# Side-chain changes in a minibinder against a DUF4864 protein

The target is a DUF4864 domain-containing protein from Paracoccaceae.

Target sequence: MKHLSAALVGLTLWAAPLAAQEATIEDVITGQLQAFRDRDVDAAWQYASPTIKRIFRTPETFGGMVRNGYPMVWDNADARFLDQQATGGRTRQEVQIKGPDGLFYILDYQMIMTPDGWQIDAVQVIPAPDMMS

Starting binder sequence: SSSSEEREERLRLLIAVFLRGMRPGEYSEESLRAAFAAVLGIDEPEDPRSEEERLEEYMRLAEEEFRRAGYSEEEIERFKRRLRRVVLGQ

Structure prediction before any mutation:
Amino acid sequence: MKHLSAALVGLTLWAAPLAAQEATIEDVITGQLQAFRDRDVDAAWQYASPTIKRIFRTPETFGGMVRNGYPMVWDNADARFLDQQATGGRTRQEVQIKGPDGLFYILDYQMIMTPDGWQIDAVQVIPAPDMMS
Amino acid sequence: SSSSEEREERLRLLIAVFLRGMRPGEYSEESLRAAFAAVLGIDEPEDPRSEEERLEEYMRLAEEEFRRAGYSEEEIERFKRRLRRVVLGQ
């Protein structure tokens, strides 16, 4: 009678935003790394920015580029999130990743916010600190 | 020809992404290798050009962008030398 159970249901038609709140930068990178471990390039593609999608056109071409150019991403393990810096509407996230050679690499993920949430706009392998060799 | 213009636009976008965080002399060998893997990945299946020809096209376009961004000739030449070494095996 006085309890608004039906009103809460009606109000929650758009409650999904809070329950499905935007994935964090760490969630996005973790999701793409898992997709590569699963060999699911279609899933990995969903995390790529519009610019990356325009460059590569298809998940298959993107996946091939990663396999050939980023073997530590393609066969990633033991990811650890390091420094994160937001500057001028861009956000970079450093990630330490173990490659298939057993060595650790420091990757610089350039992140952008889009209407679909955080997406990966670029990845660079930065010179490793001596602790990895 | 329009396919060629589209390809060049995609290469320029790839180069712009690389300018976004590092000077041309600061790229790791892994990043240089990844950049060229990306170049090869956007080529058409029927593209008859050799890897060396594709490398020279990429370097010419990158040189233009680095000059526009104000980098020195020494930094640009270092980038080109290192990229050739990584791609061509010396």

All structures and binding effects described here are computed, and however plausible, they have not been measured.

## Step 1: A34->V

A34, in the binder's second helix, rests against the target's G69 and Y70. What happens with valine there?

Prediction: The change is harmful. V34 meets the same residues, but the binder's S28 loses its hydrogen bond to the backbone of target V125. The branched side chain may push the helix outward.

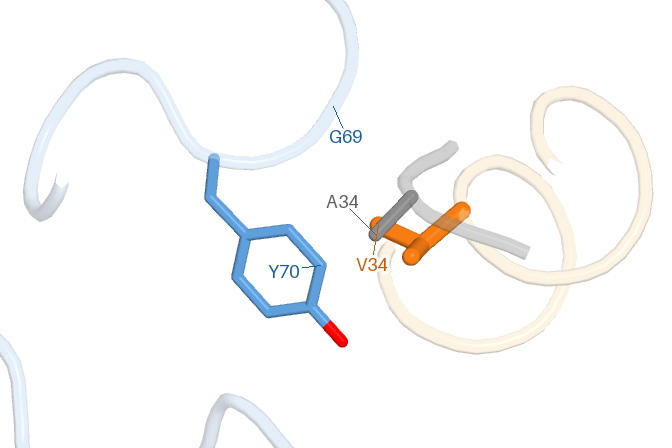
A34->V beside target G69 and Y70, with the old side chain gray, the new one orange and target residues blue. Only one of the repeated predictions is pictured each time, with dashes for its possible hydrogen bonds; the text counts only contacts that most of the models share.

## Step 2: A34->L

How does leucine fare in place of that alanine, against target G69 and Y70?

Prediction: It is very harmful, and no reliable bound arrangement emerges. The penalty grows from valine to leucine, suggesting that there is room only for a small side chain.

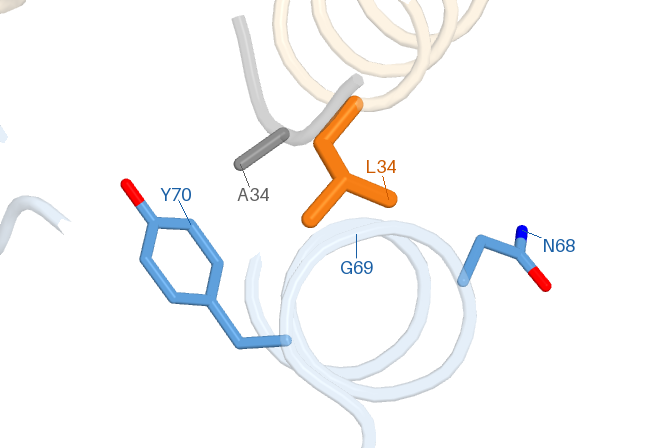
A34->L with target N68, G69 and Y70.

## Step 3: R12->K + L40->R

Neither R12 in the binder's first helix nor L40 in its second touches the target consistently. Does changing them matter?

Prediction: The pair is harmless, with no real gain or loss. K12 and R40 also stay clear of the target, which probably explains the tolerance. The starting design remains the current lead.

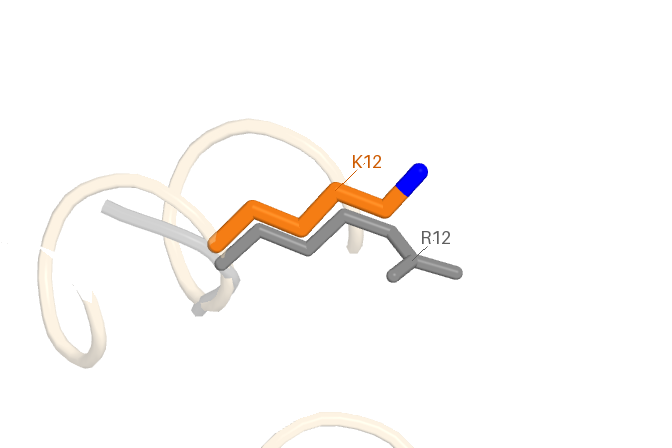
R12->K, with no target residue near enough to draw.

## Step 4: M22->R + G41->E

The binder's loop residue M22 lies against target Q124, while G41 in the second helix only grazes target T61. What do two charged replacements do?

Prediction: Together they are helpful, and this design becomes the current lead. R22 keeps the Q124 contact, while E41 lies along target G64 and M65 and hydrogen-bonds to N68. Binder E30 and A38 lose touch with target Y105 and M65, respectively. Glutamate's added reach is a plausible source of the gain, though neither change is tested alone.

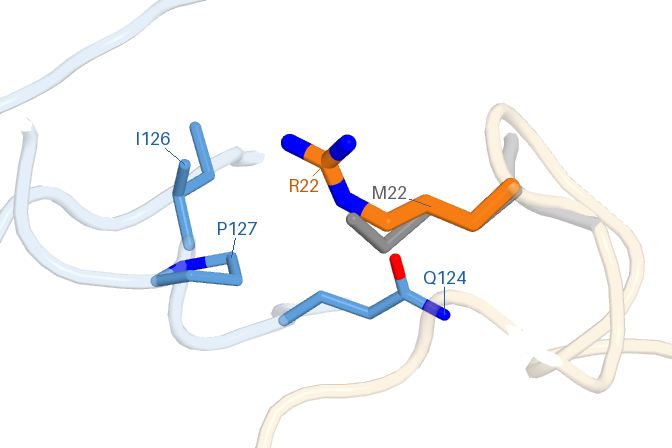
M22->R with target Q124, I126 and P127.

## Step 5: E5->A + I42->L

In the binder, E5 has no regular partner, and I42 in the second helix sits against target I55 and F56. How do alanine and leucine compare?

Prediction: This combination is harmful. A5 stays off the target, L42 touches the same residues, and binder A38 regains target M65. Leucine's different branching or the lost charge could be responsible, but the contacts do not explain the decline.

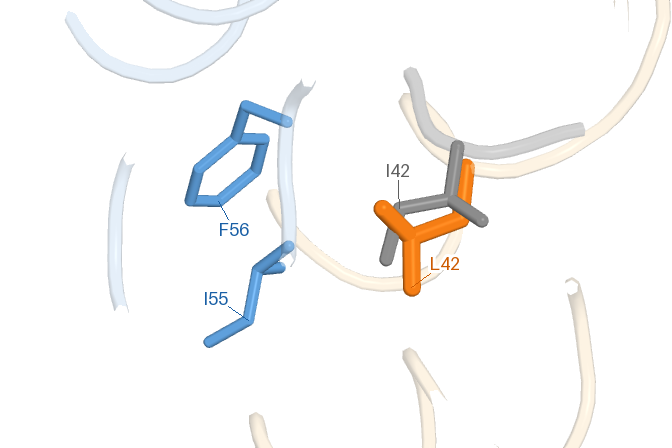
I42->L with target I55 and F56.

## Step 6: V17->I

V17, in the binder's first helix, contacts target A122. What does an extra methyl group do?

Prediction: It is helpful, and I17 joins the current lead. The isoleucine keeps A122 and also reaches target I55, while binder F18 settles against target Q124. The longer side chain likely fills a nonpolar gap between a target helix and strand.

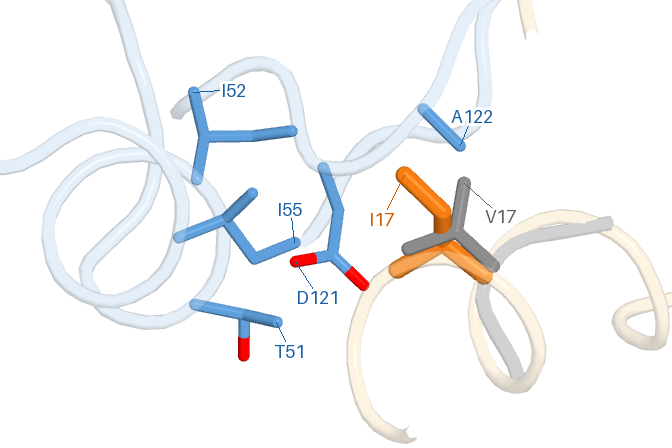
V17->I among target T51, I52, I55, D121 and A122.

## Step 7: R10->Y

R10 in the binder's first helix hydrogen-bonds to the backbone of target I55 and leans on I55 and R57, despite sharing R57's charge. What if it becomes tyrosine?

Prediction: The effect is very harmful, leaving the binder without a dependable placement. A rigid ring probably cannot reproduce the way arginine's flexible chain lies along the surface and delivers a hydrogen bond to the backbone.

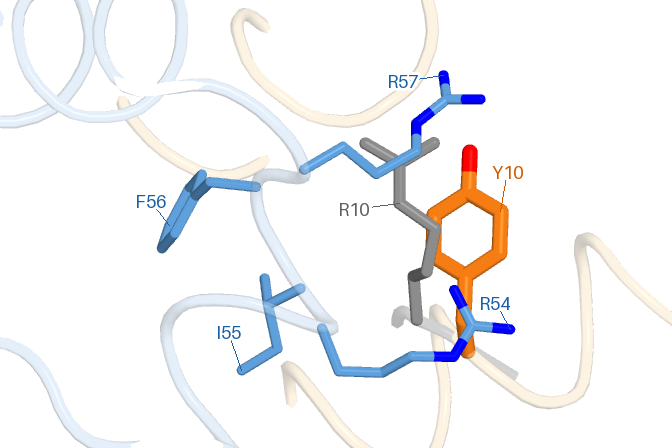
R10->Y overlaid on the earlier design's pose, near target R54, I55, F56 and R57.

## Step 8: R20->W + E30->H

The binder's R20 forms a salt bridge with target D121 and lies against the similarly charged R90. Its E30 touches target V125. How do aromatic rings fare at these sites?

Prediction: The pair proves harmful. W20 contacts target R90 and Q110, and H30 contacts Y105 and V125, but the salt bridge disappears, as does binder F18's packing against target Q124. The added surface may not make up for these losses.

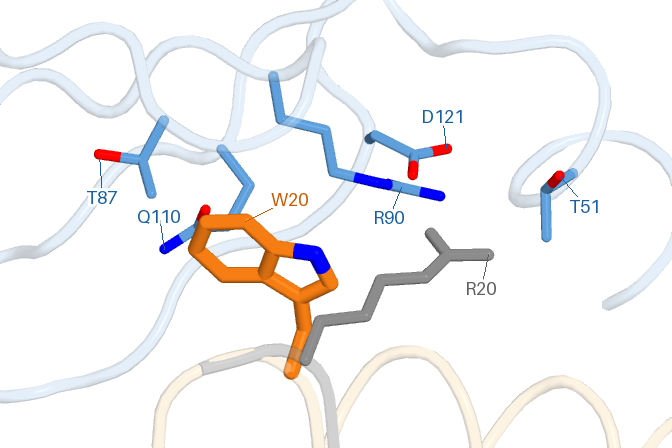
R20->W with target T51, T87, R90, Q110 and D121.

## Step 9: E6->K + F18->V

In the binder's first helix, E6 forms a salt bridge with target R57, and F18 meets target Q124 through packing and a backbone hydrogen bond. What follows from replacing both?

Prediction: The result is harmless, about level with the current lead, which stays. Neither new residue holds a contact, and binder I17 and E41 lose their links to target A122 and N68. Other interactions may compensate: binder L14 and A38 reach target I55 and M65, and binder R20 hydrogen-bonds to target Q110.

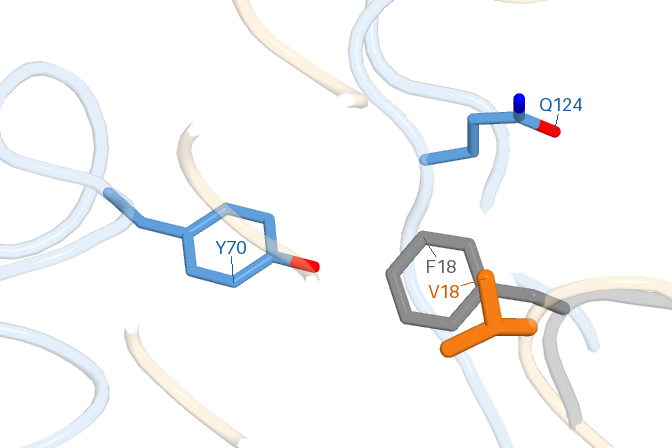
F18->V with target Y70 and Q124.

## Step 10: E6->D

The binder's E6 pairs with target R57. Does a shorter acid make a difference?

Prediction: The swap is harmless but brings no advantage, so E6 stays. D6 forms salt bridges with both target R54 and R57. Along with step 9, this suggests that charge pairing here contributes little, perhaps because water competes for it.

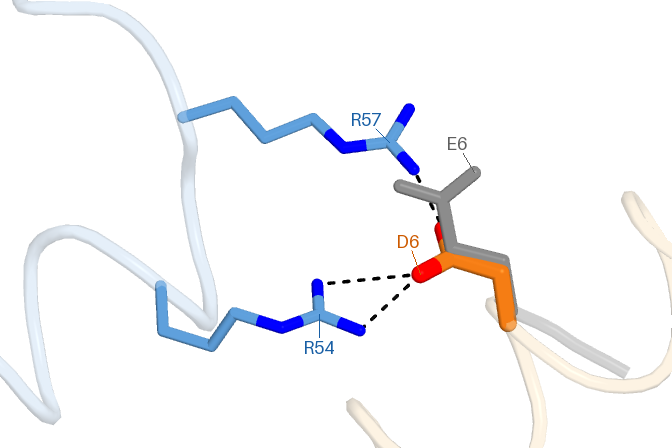
E6->D with target R54 and R57.

## Step 11: E9->D + L13->V

In the binder's first helix, E9 has no lasting contact, while L13 rests on target R54 and I55. What comes of shortening both?

Prediction: The two together are very harmful. D9 finds no partner, and V13 reaches only I55. Binder L14 gains I55, but binder R10 no longer packs against it, and F18 stops packing against target Q124. Lost coverage may contribute, as may the weaker helix preference of both new residues.

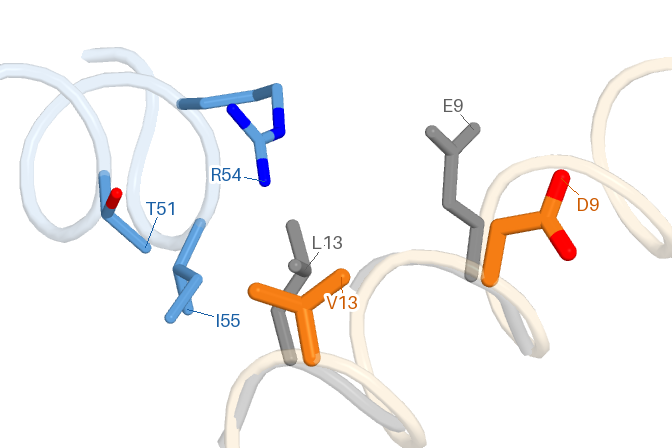
E9->D + L13->V with target T51, R54 and I55.

## Step 12: E9->L + A37->S

The binder's E9 lacks a steady partner, and A37 in the second helix touches target N68. What do leucine and serine bring?

Prediction: A very harmful result follows. L9 stays off the target, while S37 keeps N68 and adds a hydrogen bond to the backbone of target G69. Binder L14 again gains target I55 as F18 loses its packing on Q124. The contacts leave the size of the drop unexplained, although steps 11 and 12 both remove E9.

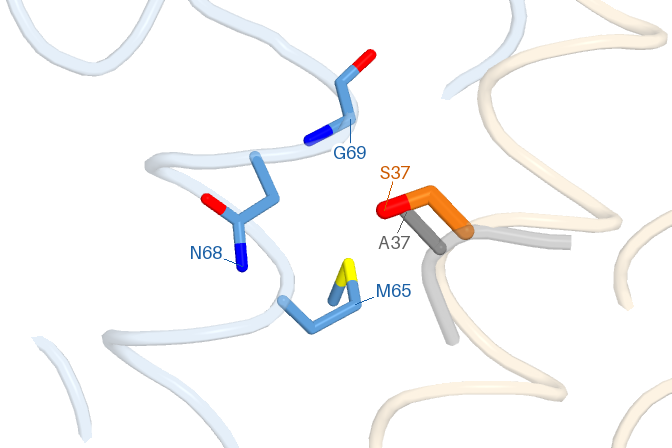
A37->S with target M65, N68 and G69.

## Step 13: E44->D

The binder's loop residue E44 paired with target R57 at the start but has no stable contact in the current lead. What does aspartate do?

Prediction: This small change is very harmful. D44 has no partner either, yet the first helix's contacts shift: binder L13 trades target R54 for T51, L14 gains I55 and F56, and F18 stops packing on Q124. An indirect effect on the binder's seating is possible, but the cause is unclear.

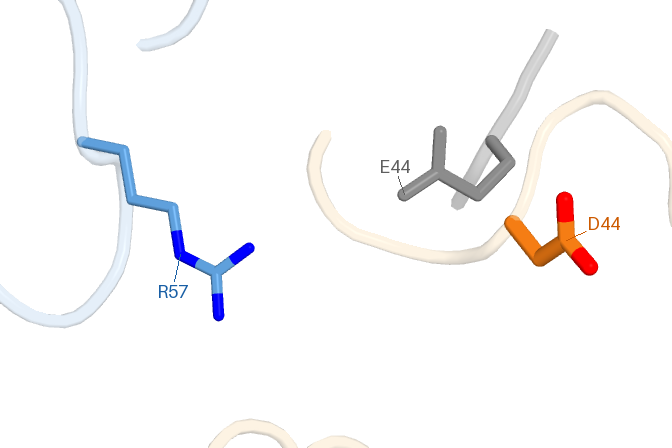
E44->D near target R57.

## Step 14: I42->F

In the current lead, the binder's I42 contacts target I55. How does a larger hydrophobic residue fare?

Prediction: Phenylalanine is very harmful, and the complex cannot be modelled with confidence. Considered alongside the leucine in step 5, this suggests a site sensitive to shape, where being nonpolar is not enough.

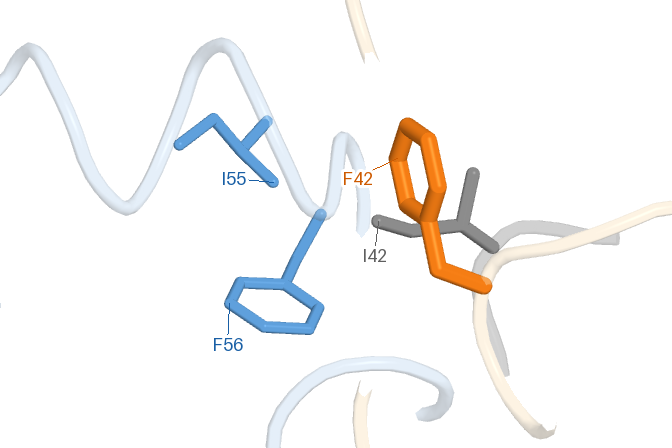
I42->F with target I55 and F56.

## Step 15: R22->G

The binder's R22 now forms a salt bridge with target D108 while lying near the positive R92. What happens without its side chain?

Prediction: Removing it is helpful, and the G22 design becomes the current lead. Glycine only brushes target Q124. Relief from repulsion by R92, or a freer loop backbone, may outweigh the lost salt bridge.

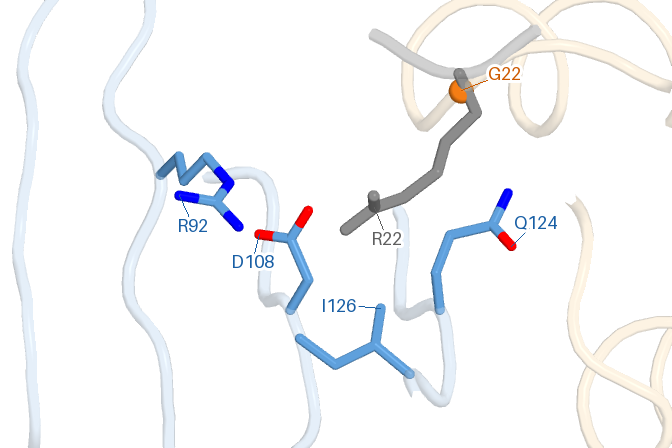
R22->G with target R92, D108, Q124 and I126.

## Step 16: Y27->F + A38->Q

The binder's loop residue Y27 lies against target Q124, and A38 in the second helix touches target F56. What if one loses its hydroxyl and the other grows?

Prediction: Jointly, they are very harmful. F27 keeps Q124, and Q38 contacts F56 and M65. Binder L14 gains target I55 and F56, and binder E44 pairs with target R57, while a salt bridge that binder E9 has formed with target R54 breaks. A polar amide may suit this nonpolar patch poorly, though the missing hydroxyl could also matter.

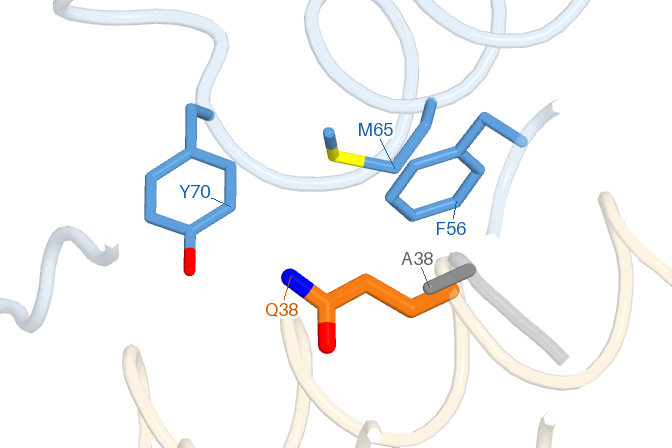
A38->Q with target F56, M65 and Y70.

## Step 17: R20->N + G21->L

The binder's R20 lies against target R90 and pairs with D121, while G21 just skims target D108, Q110 and Q124. What is the effect of asparagine and leucine?

Prediction: This pairing is very harmful. N20 hardly reaches target R90 and Q110. L21 contacts target A122, V123 and Q124 and makes a backbone hydrogen bond with R92, but binder F18 loses its hold on Q124. Leucine may crowd the strand and, as in step 8, the D121 salt bridge is gone.

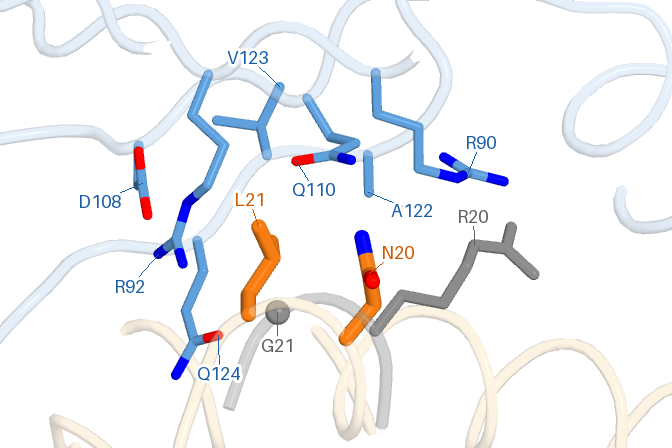
R20->N + G21->L with target R90, R92, D108, Q110, A122, V123 and Q124.

## Step 18: L13->F + S31->D

The binder's L13 covers target R54 and I55, and S31 in the second helix hydrogen-bonds to the backbone of target V125. How do phenylalanine and aspartate compare?

Prediction: They are very harmful together, yielding no trustworthy complex. The ring may be too bulky, and a charged aspartate normally cannot donate a hydrogen bond as serine does. Either could be responsible.

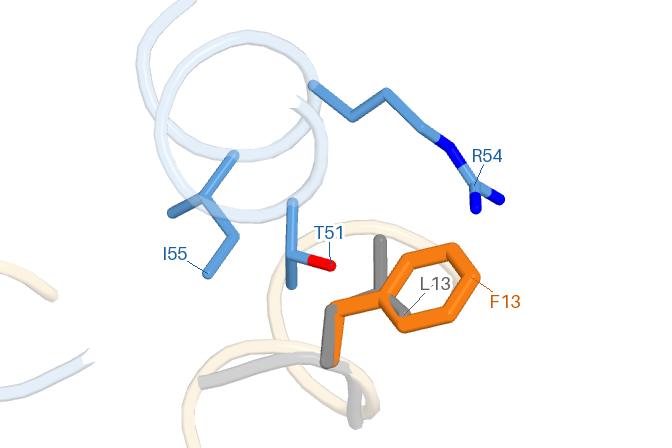
L13->F overlaid on the earlier design's pose, near target T51, R54 and I55.

## Step 19: A38->K

The binder's A38 sits against target F56. What does lysine do there?

Prediction: The change is very harmful, with no well-defined binding position. Like the glutamine in step 16, lysine probably brings too much length and polarity to a close, nonpolar contact.

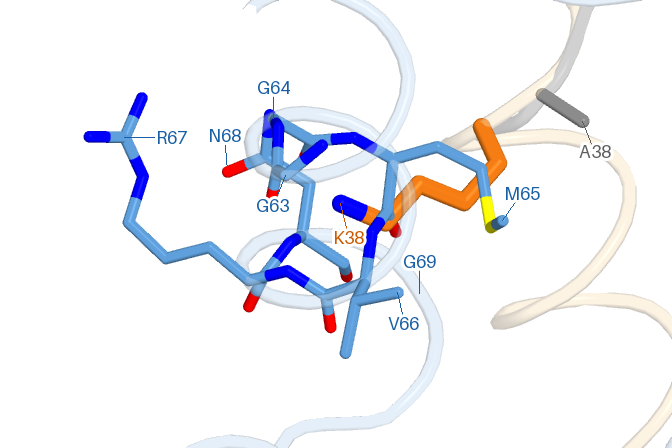
A38->K overlaid on the earlier design's pose, beside target G63 through G69.

## What does this target want from a binder?

The best design is the one from step 15, carrying V17->I + M22->G + G41->E. It is predicted to be a large improvement on the start, with a confidently modelled interface.

Final binder sequence: SSSSEEREERLRLLIAIFLRGGRPGEYSEESLRAAFAAVLEIDEPEDPRSEEERLEEYMRLAEEEFRRAGYSEEEIERFKRRLRRVVLGQ

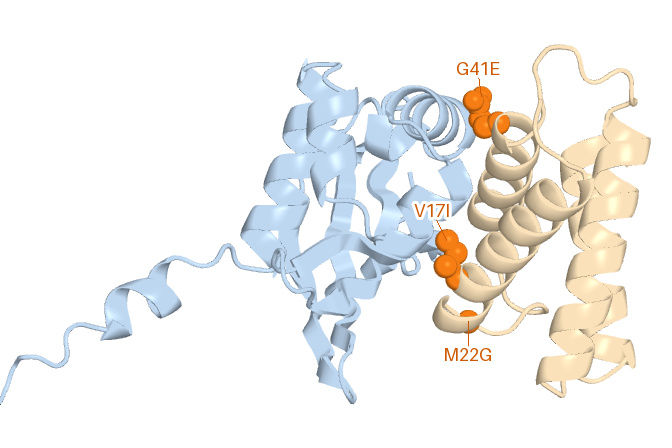
The final complex, with the target pale blue, the binder pale orange and side chains that differ from the start as orange spheres.

The predictions favor closely fitted packing around target I55, supplied by binder L13, I17 and I42, with R10 hydrogen-bonding to its backbone. Along the target strand, binder S28 and S31 hydrogen-bond to the backbone of V125, F18 and Y27 meet Q124, and R20 pairs with D121. These contacts persist, although their individual worth is not isolated.

On the binder's second helix, the predictions favor alanine at 34, facing target G69 and Y70, and at 38, facing F56. Glutamate at 41, reaching target N68, belongs to a helpful pair of changes. In the binder's loop, glycine at 22 is preferred to arginine. Binder positions 6, 12 and 40 appear tolerant, whereas E9 and E44 seem worth keeping despite their intermittent contacts.

The predictions argue against larger side chains at binder positions 34 and 38, tyrosine at 10 and phenylalanine at 42. They also caution against judging a change by the hydrogen bonds or salt bridges it adds, since fit appears to matter more on this surface.